Researcher: The target is mammalian ependymin-related protein 1, from Mollusca: MKIVIIVLAMATVAWAQLPSPCITPLEMTFRANQYNHEDDIFNRYFIAYDAINKRQAIFEEENVIIPGRQFHEFLILNNENVMYDYNLKTKTCTKSIPRPWRNFAIPPNATFENEFSIGGPSEMVYAQEWSDRIPFRQREMWLGVFSLKDCYPIREVVIANSNITQTITTNFYDIVQGITNPDDFIPPTECLNAEWAKPSRYFY

The starting nanobody, numbered sequentially along its chain, is: QLQLVESGGGLVQAGGSMRLSCAASRNVFLDEVGWHRQAPGKQRELVAKILMESPYYADSVKGRFTISRDNTKNTVYLQMNSLKVEDTAVYYCAADDLSRHKLYWGQGTQVTVSS

Here is the predicted structure of the unmutated complex.
Amino acid sequence: MKIVIIVLAMATVAWAQLPSPCITPLEMTFRANQYNHEDDIFNRYFIAYDAINKRQAIFEEENVIIPGRQFHEFLILNNENVMYDYNLKTKTCTKSIPRPWRNFAIPPNATFENEFSIGGPSEMVYAQEWSDRIPFRQREMWLGVFSLKDCYPIREVVIANSNITQTITTNFYDIVQGITNPDDFIPPTECLNAEWAKPSRYFY
Amino acid sequence: QLQLVESGGGLVQAGGSMRLSCAASRNVFLDEVGWHRQAPGKQRELVAKILMESPYYADSVKGRFTISRDNTKNTVYLQMNSLKVEDTAVYYCAADDLSRHKLYWGQGTQVTVSS
Repeated sequence: MKIVIIVLAMATVAWAQLPSPCITPLEMTFRANQYNHEDDIFNRYFIAYDAINKRQAIFEEENVIIPGRQFHEFLILNNENVMYDYNLKTKTCTKSIPRPWRNFAIPPNATFENEFSIGGPSEMVYAQEWSDRIPFRQREMWLGVFSLKDCYPIREVVIANSNITQTITTNFYDIVQGITNPDDFIPPTECLNAEWAKPSRYFY
Repeated sequence: QLQLVESGGGLVQAGGSMRLSCAASRNVFLDEVGWHRQAPGKQRELVAKILMESPYYADSVKGRFTISRDNTKNTVYLQMNSLKVEDTAVYYCAADDLSRHKLYWGQGTQVTVSS
């Protein structure tokens, strides 16, 4: 009498090899352009981002494709619970309470969408696209494109929905690792006497 | 401290072209960098300036002059086309740190437009 034991081995081979979200840098300095689709506003930025000290210096060229350039410095100092809004042309500064700090990062439960190259055959960067599509998500509908090797941002789209009125596309470029000029985090002199006001713009 | 060194000036005939360079000792992308000129017996006047990627031109040079920058060389350029005798002046590069209210000047470069 031979007993044949059929062991149904459940294949636990890790063949569902979806990538995990890469870890974005905690310190970087970069330029960006941003288009607000509803308001038809195109802005350019220079940004020093420091998640270690929970601070950002955001230099804005507002509405650059129409005459009458406007320039702002937004200085976000979360450890000091203050955000400054400085108009570089009028030399006026106001202050407000910043939003709670959130690292600029791919959400840990983001959906992997795609992997591709950017550029031509002789000058390319490999990149991955991620999304946050889950209803009632932390962010509005969001898509992000990040460099494959070192996880620097390339593009971000925040998509308007029933709760958010603005679709915003941001392109990132000229990225430098770390903080190139720590003096960018020193408030302009007019901010010493800044009055409390609503900021012209919030940043996350 | 910021050092600014102008170059590219000289003699040119009316209708000609010339490019001035302003080499900075540090990155000046967040400074308002501009060209001013001073003719003999006249006050110094703004010609063109650039802040980040936004240029501005005096009316007297619009369409003839172009300001540009190369951030890899920390250099700001003034391309001057269709030059006129009244463009004759010493051209100075200036950088204005608008957040700190510090203004820096170069030594100037002579531009002479002959008829």

Modeller: All structures and binding changes here are computed predictions, not laboratory measurements.

Researcher: What does Y56R, in the binder's CDR2, do?

Modeller: Predicted affinity is much lower. Y56 has no stable contact with the target, yet with arginine there the nanobody cannot be placed reliably. No lost contact explains this, though the added positive charge may be unwelcome.

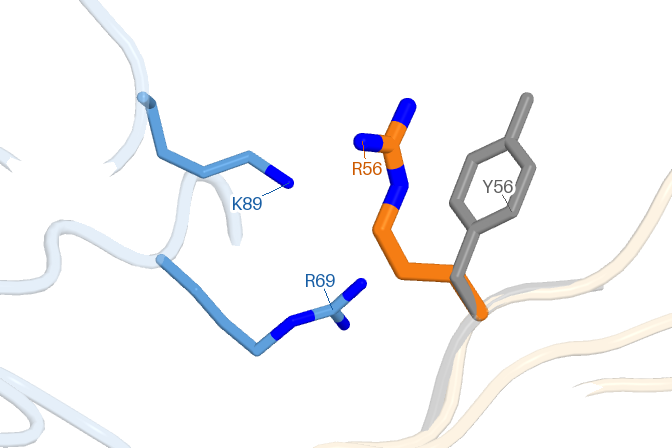
Y56R laid onto the earlier pose near target R69 and K89, with the old side chain gray, the new one orange and target residues blue. Dashes in these pictures mark polar contacts in a single prediction; some don't hold up in repeat predictions, and the text doesn't count them.

Researcher: And F29W, in CDR1 of the starting design?

Modeller: It is a poorer predicted binder. Binder F29 rests against target R31 and F46, both in strands, while the tryptophan variant has no dependable binding pose. The larger ring may be hard to accommodate in this design.

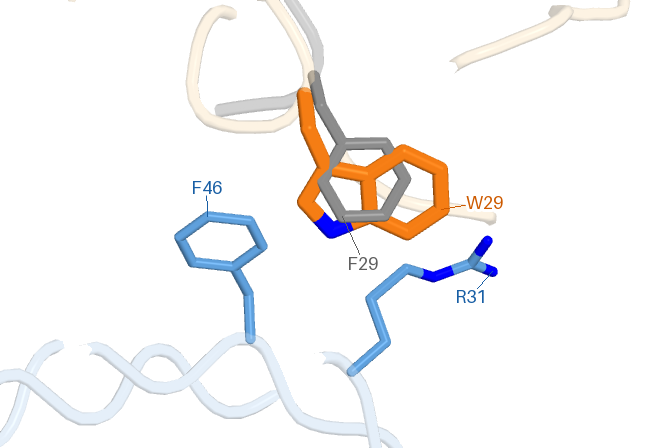
F29W beside target R31 and F46.

Researcher: How does S99Y in CDR3 fare?

Modeller: It is predicted to impair binding severely. Binder S99 hydrogen-bonds to target E73 and lies against P188. Tyrosine leaves the complex uncertain. It also has a hydroxyl, but carries it beyond a bulky ring, probably too far out for the same bond.

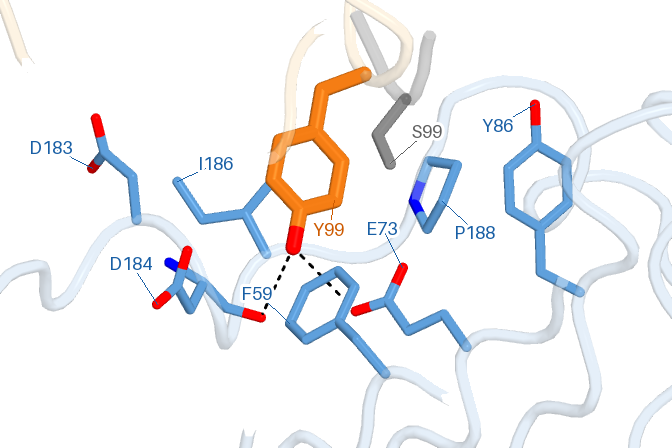
S99Y among target residues including E73, Y86 and P188.

Researcher: What about proline in CDR1, with F29P?

Modeller: Predicted affinity falls a long way, and no clear pose emerges. Proline lacks the aromatic face that meets target R31 and F46, and it restricts the backbone, so both packing and loop shape could suffer.

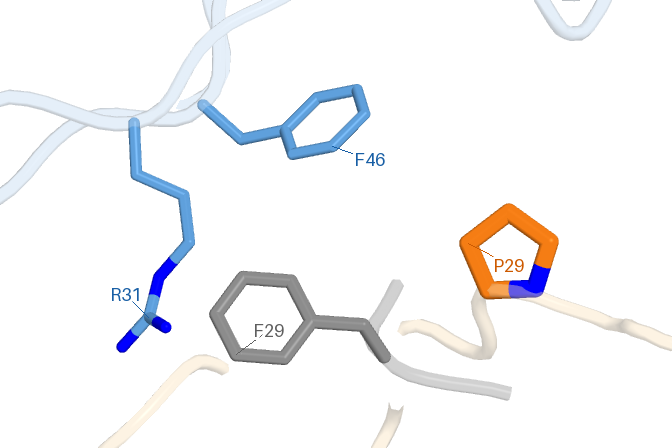
F29P laid onto the earlier pose, with target R31 and F46.

Researcher: What happens with S54R in CDR2?

Modeller: That makes a far poorer predicted binder. Binder S54 hydrogen-bonds to target E61 through both backbone and side chain, and touches R69 and F71. Arginine could in principle pair with E61, but the variant has no convincing placement. Its length, or its charge so near R69, may be the obstacle.

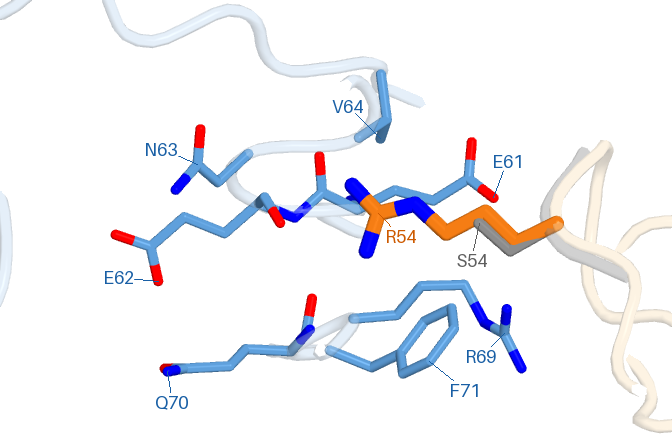
S54R laid onto the earlier pose, near target E61, R69 and F71.

Researcher: Does the CDR3 replacement L98Y change anything?

Modeller: Predicted affinity is much lower. Binder L98 makes a nonpolar contact with L88 in a target loop. The tyrosine variant's pose is unresolved, so I can only infer that a longer, rigid side chain with a polar tip fits that spot poorly.

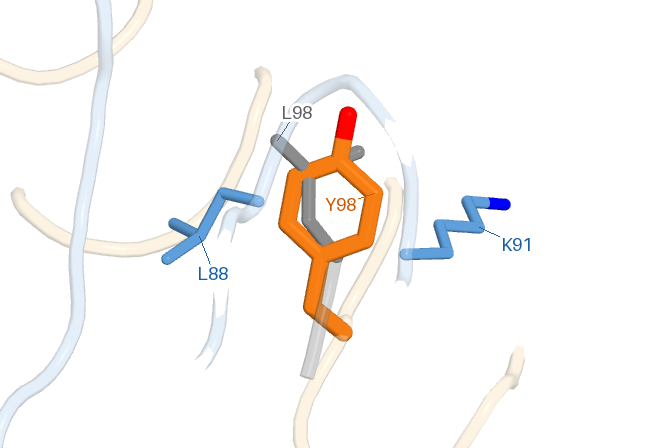
L98Y beside target L88 and K91.

Researcher: And R100N, in the same loop?

Modeller: It is predicted to impair binding greatly. Binder R100 hydrogen-bonds to the backbone of target D183 and I186 and lies along I186. With asparagine, no trustworthy pose appears. Its amide can donate hydrogen bonds, but probably cannot reach as far.

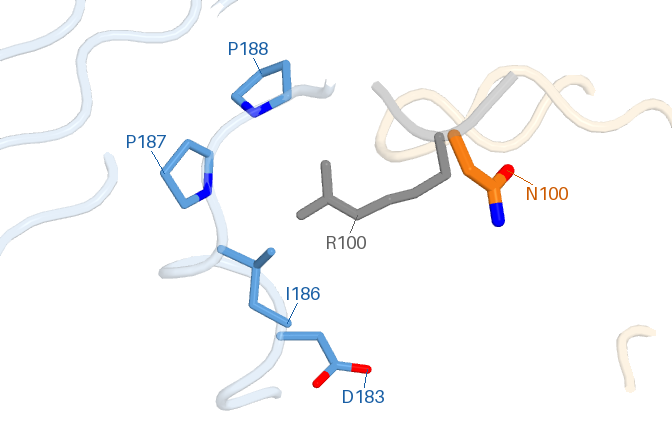
R100N laid onto the earlier pose, with target D183, I186, P187 and P188.

Researcher: What does an acid in CDR1 do, as in F29D?

Modeller: It gives a much poorer predicted binder, with no settled pose. Although target R31 offers an opposite charge, aspartate removes the ring that covers R31 and F46. Burying a carboxylate beside F46 is also likely to be costly.

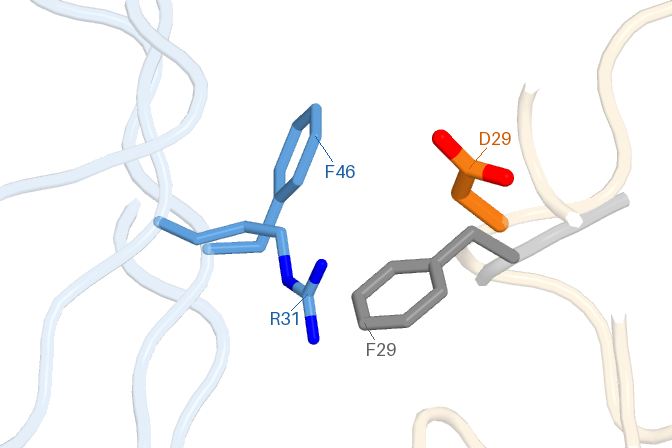
F29D laid onto the earlier pose, next to target R31 and F46.

Researcher: And an acid in CDR2, with Y56E?

Modeller: Predicted affinity is higher, and this variant becomes the current lead. Neither tyrosine nor glutamate holds a persistent target contact in this round, so direct contacts do not explain the gain. Since arginine goes the opposite way, a plausible reason is that negative charge suits the nearby basic target residues, such as R69.

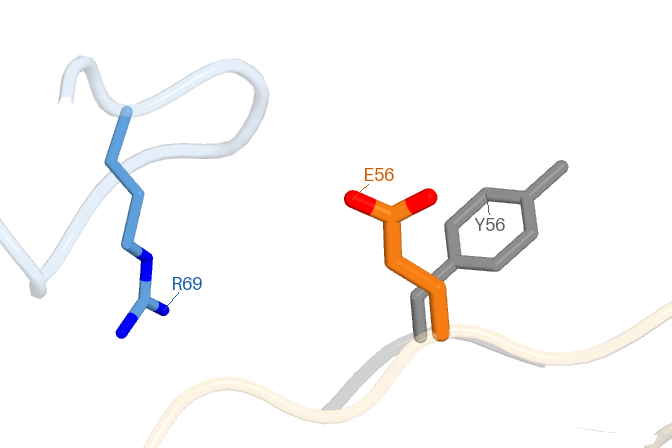
Y56E with target R69.

Researcher: With Y56E carried forward, what does E32H in CDR1 do?

Modeller: It is predicted to impair binding heavily. Binder E32 forms a salt bridge with target K89, and the histidine variant cannot be positioned with confidence. Histidine is mostly neutral, so it presumably cannot replace that charge pairing.

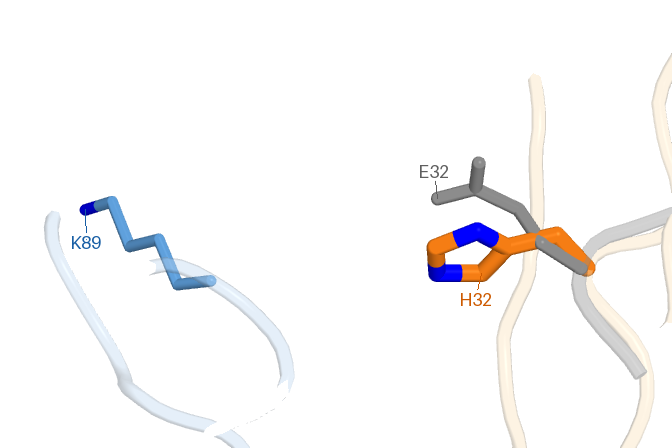
E32H beside target K89.

Researcher: How does R100N behave on the current lead?

Modeller: Predicted affinity is again far lower. Here binder R100 hydrogen-bonds to the backbone of target D183, I186 and P187 and leans on I186, whereas N100 keeps no lasting contact. The neighbouring S99 also loses its hydrogen bond to target E73, which suggests that the long arginine helps hold this part of CDR3 in place.

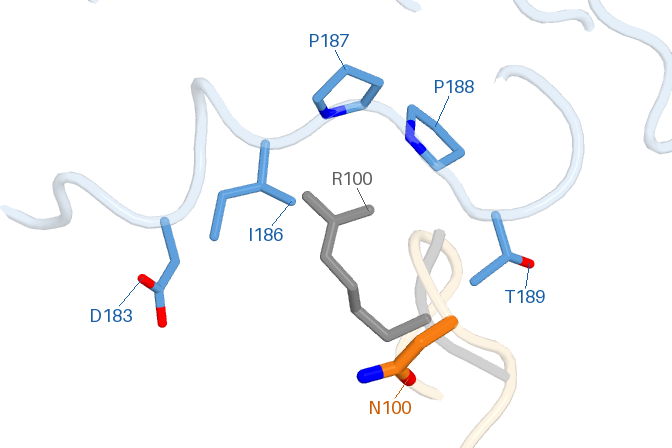
R100N with target D183 and the stretch from I186 to T189.

Researcher: What about F29V, which keeps that CDR1 position hydrophobic?

Modeller: It is a far poorer predicted binder than the current lead, and its pose is uncertain. The short, branched valine probably cannot span target R31 and F46 as phenylalanine does. Hydrophobicity alone seems insufficient.

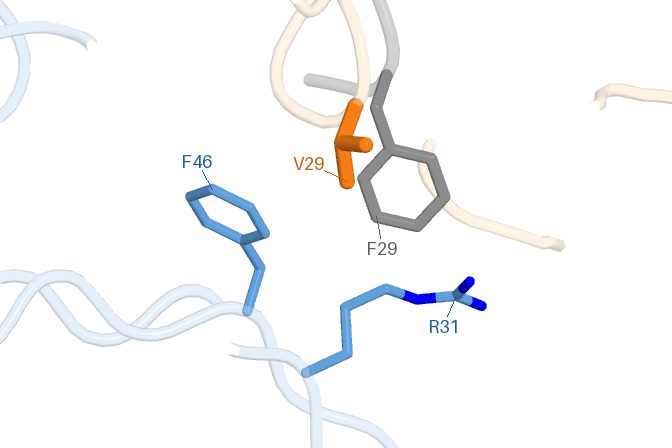
F29V near target R31 and F46.

Researcher: And F29M?

Modeller: Predicted affinity is lower. Methionine keeps the contact with target F46 but gives up R31. Elsewhere, binder N27 now touches F46 and framework residue N71 touches R31. Binder S54 loses its packing against target R69, L98 loses a backbone hydrogen bond to target Y86, and K49 is no longer near the like-charged target K89. A long, flexible side chain appears to be only a partial substitute for the ring.

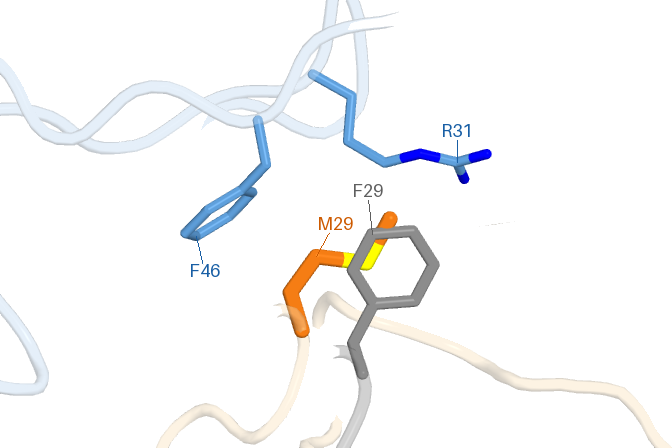
F29M with target R31 and F46.

Researcher: What does S54R do alongside Y56E?

Modeller: It is predicted to impair binding severely here too. In the current lead, binder S54 hydrogen-bonds to target E61 and R69 and sits against R69 and F71. Arginine again yields no reliable pose, consistent with a snug site that suits a small polar group.

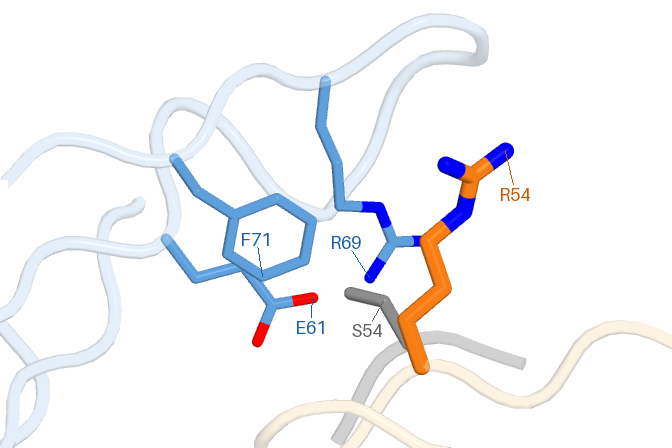
S54R among target E61, R69 and F71.

Researcher: How does L30V in CDR1 compare?

Modeller: It is a better predicted binder and becomes the current lead. Valine touches the same target strand residues as leucine, F46 and F59. Around it, binder N27 gains contact with target F46, M52 meets target E60, and R100 forms a salt bridge with target E73, while S54 stops packing against target R69. The smaller side chain may let the loops settle differently while still covering the aromatic patch.

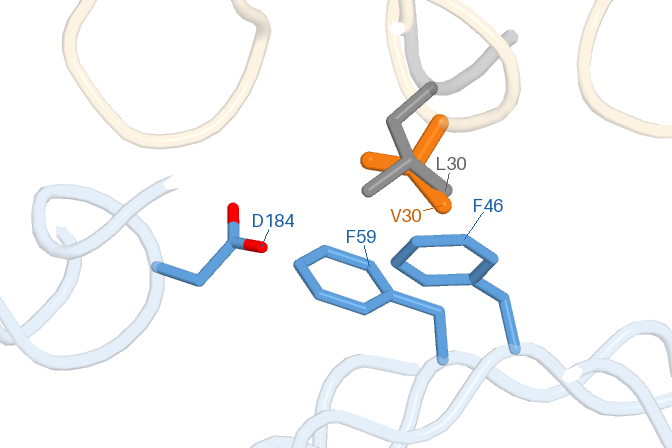
L30V with target F46, F59 and D184.

Researcher: With Y56E and L30V in place, what comes of E53R in CDR2?

Modeller: Predicted affinity drops sharply. Binder E53 forms salt bridges with target R31 and R44, lies against R44, and makes a backbone hydrogen bond to E61. Reversing the charge leaves no credible pose, probably because it sets an arginine against two others.

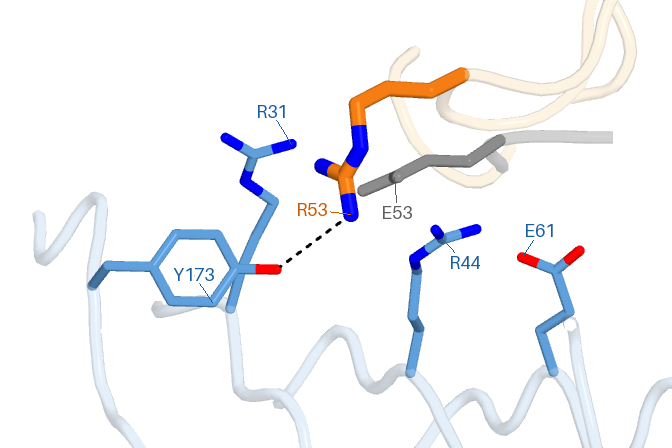
E53R near target R31, R44 and E61.

Researcher: And F29W on that same lead?

Modeller: Here it is predicted to improve binding, and it is kept. Binder W29 retains phenylalanine's contacts with target R31 and F46 and extends to R44 and Y45. In exchange, binder M52 loses contact with Y45, and E53 loses its salt bridge to R44. The same replacement lowers predicted affinity in the starting design, so context matters. The smaller neighbour V30 may make room for the larger ring, but Y56E is also present, and no variant separates their effects on tryptophan.

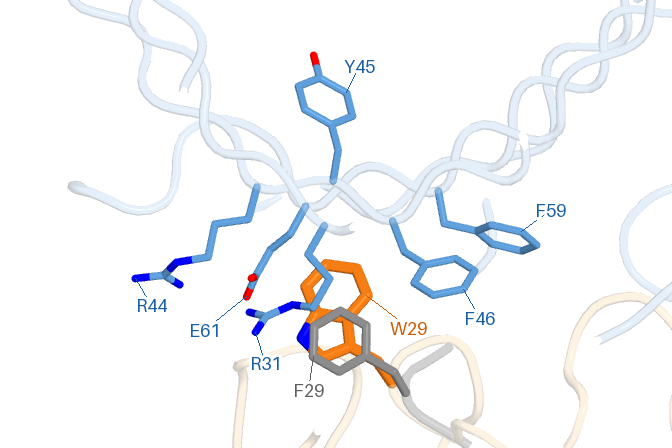
F29W among target residues including R31, R44, Y45 and F46.

Researcher: Which design ranks highest overall?

Modeller: The one combining F29W, L30V and Y56E, a far better predicted binder than the start: QLQLVESGGGLVQAGGSMRLSCAASRNVWVDEVGWHRQAPGKQRELVAKILMESPEYADSVKGRFTISRDNTKNTVYLQMNSLKVEDTAVYYCAADDLSRHKLYWGQGTQVTVSS

Its interface is modelled with confidence. In this complex, binder E56 joins E32 in forming a salt bridge with target K89, a contact absent in the round that introduces Y56E.

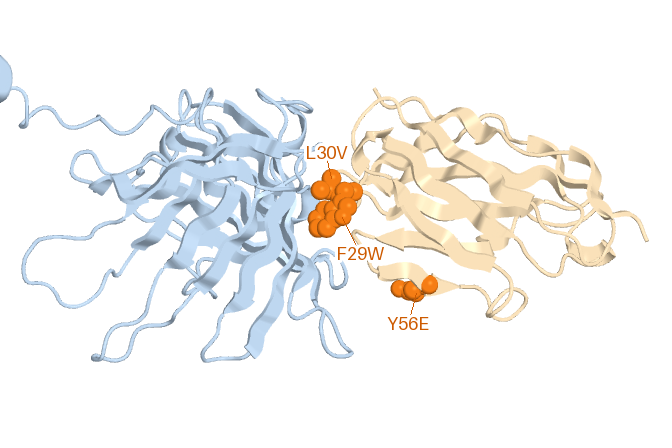
The whole final complex, with the target pale blue, the binder pale orange, and the side chains of F29W, L30V and Y56E as orange spheres.

Researcher: So what does this target want from a binder?

Modeller: The predictions favor hydrophobic cover on its strands. That means a large aromatic at binder position 29 over target R31 and F46, a compact aliphatic residue at 30 against F46 and F59, and tryptophan at 29 only in the company of V30 and E56. Binder L51 and M52 extend this cover to target F71, though neither is varied.

They also favor acids at binder positions 32 and 56 facing target K89, and at 53 facing R31. Positions 54 and 99 suit small hydrogen-bonding serines, paired with target E61 and E73 respectively. In CDR3, leucine at 98 meets target L88, and a long arginine at 100 reaches E73 and the I186 backbone. The unvaried binder H101 adds a hydrogen bond to target E190.

The predictions argue against arginine at binder positions 53, 54 or 56, tyrosine at 98 or 99, removing the acid at 32, shortening R100, and giving up the aromatic ring at 29.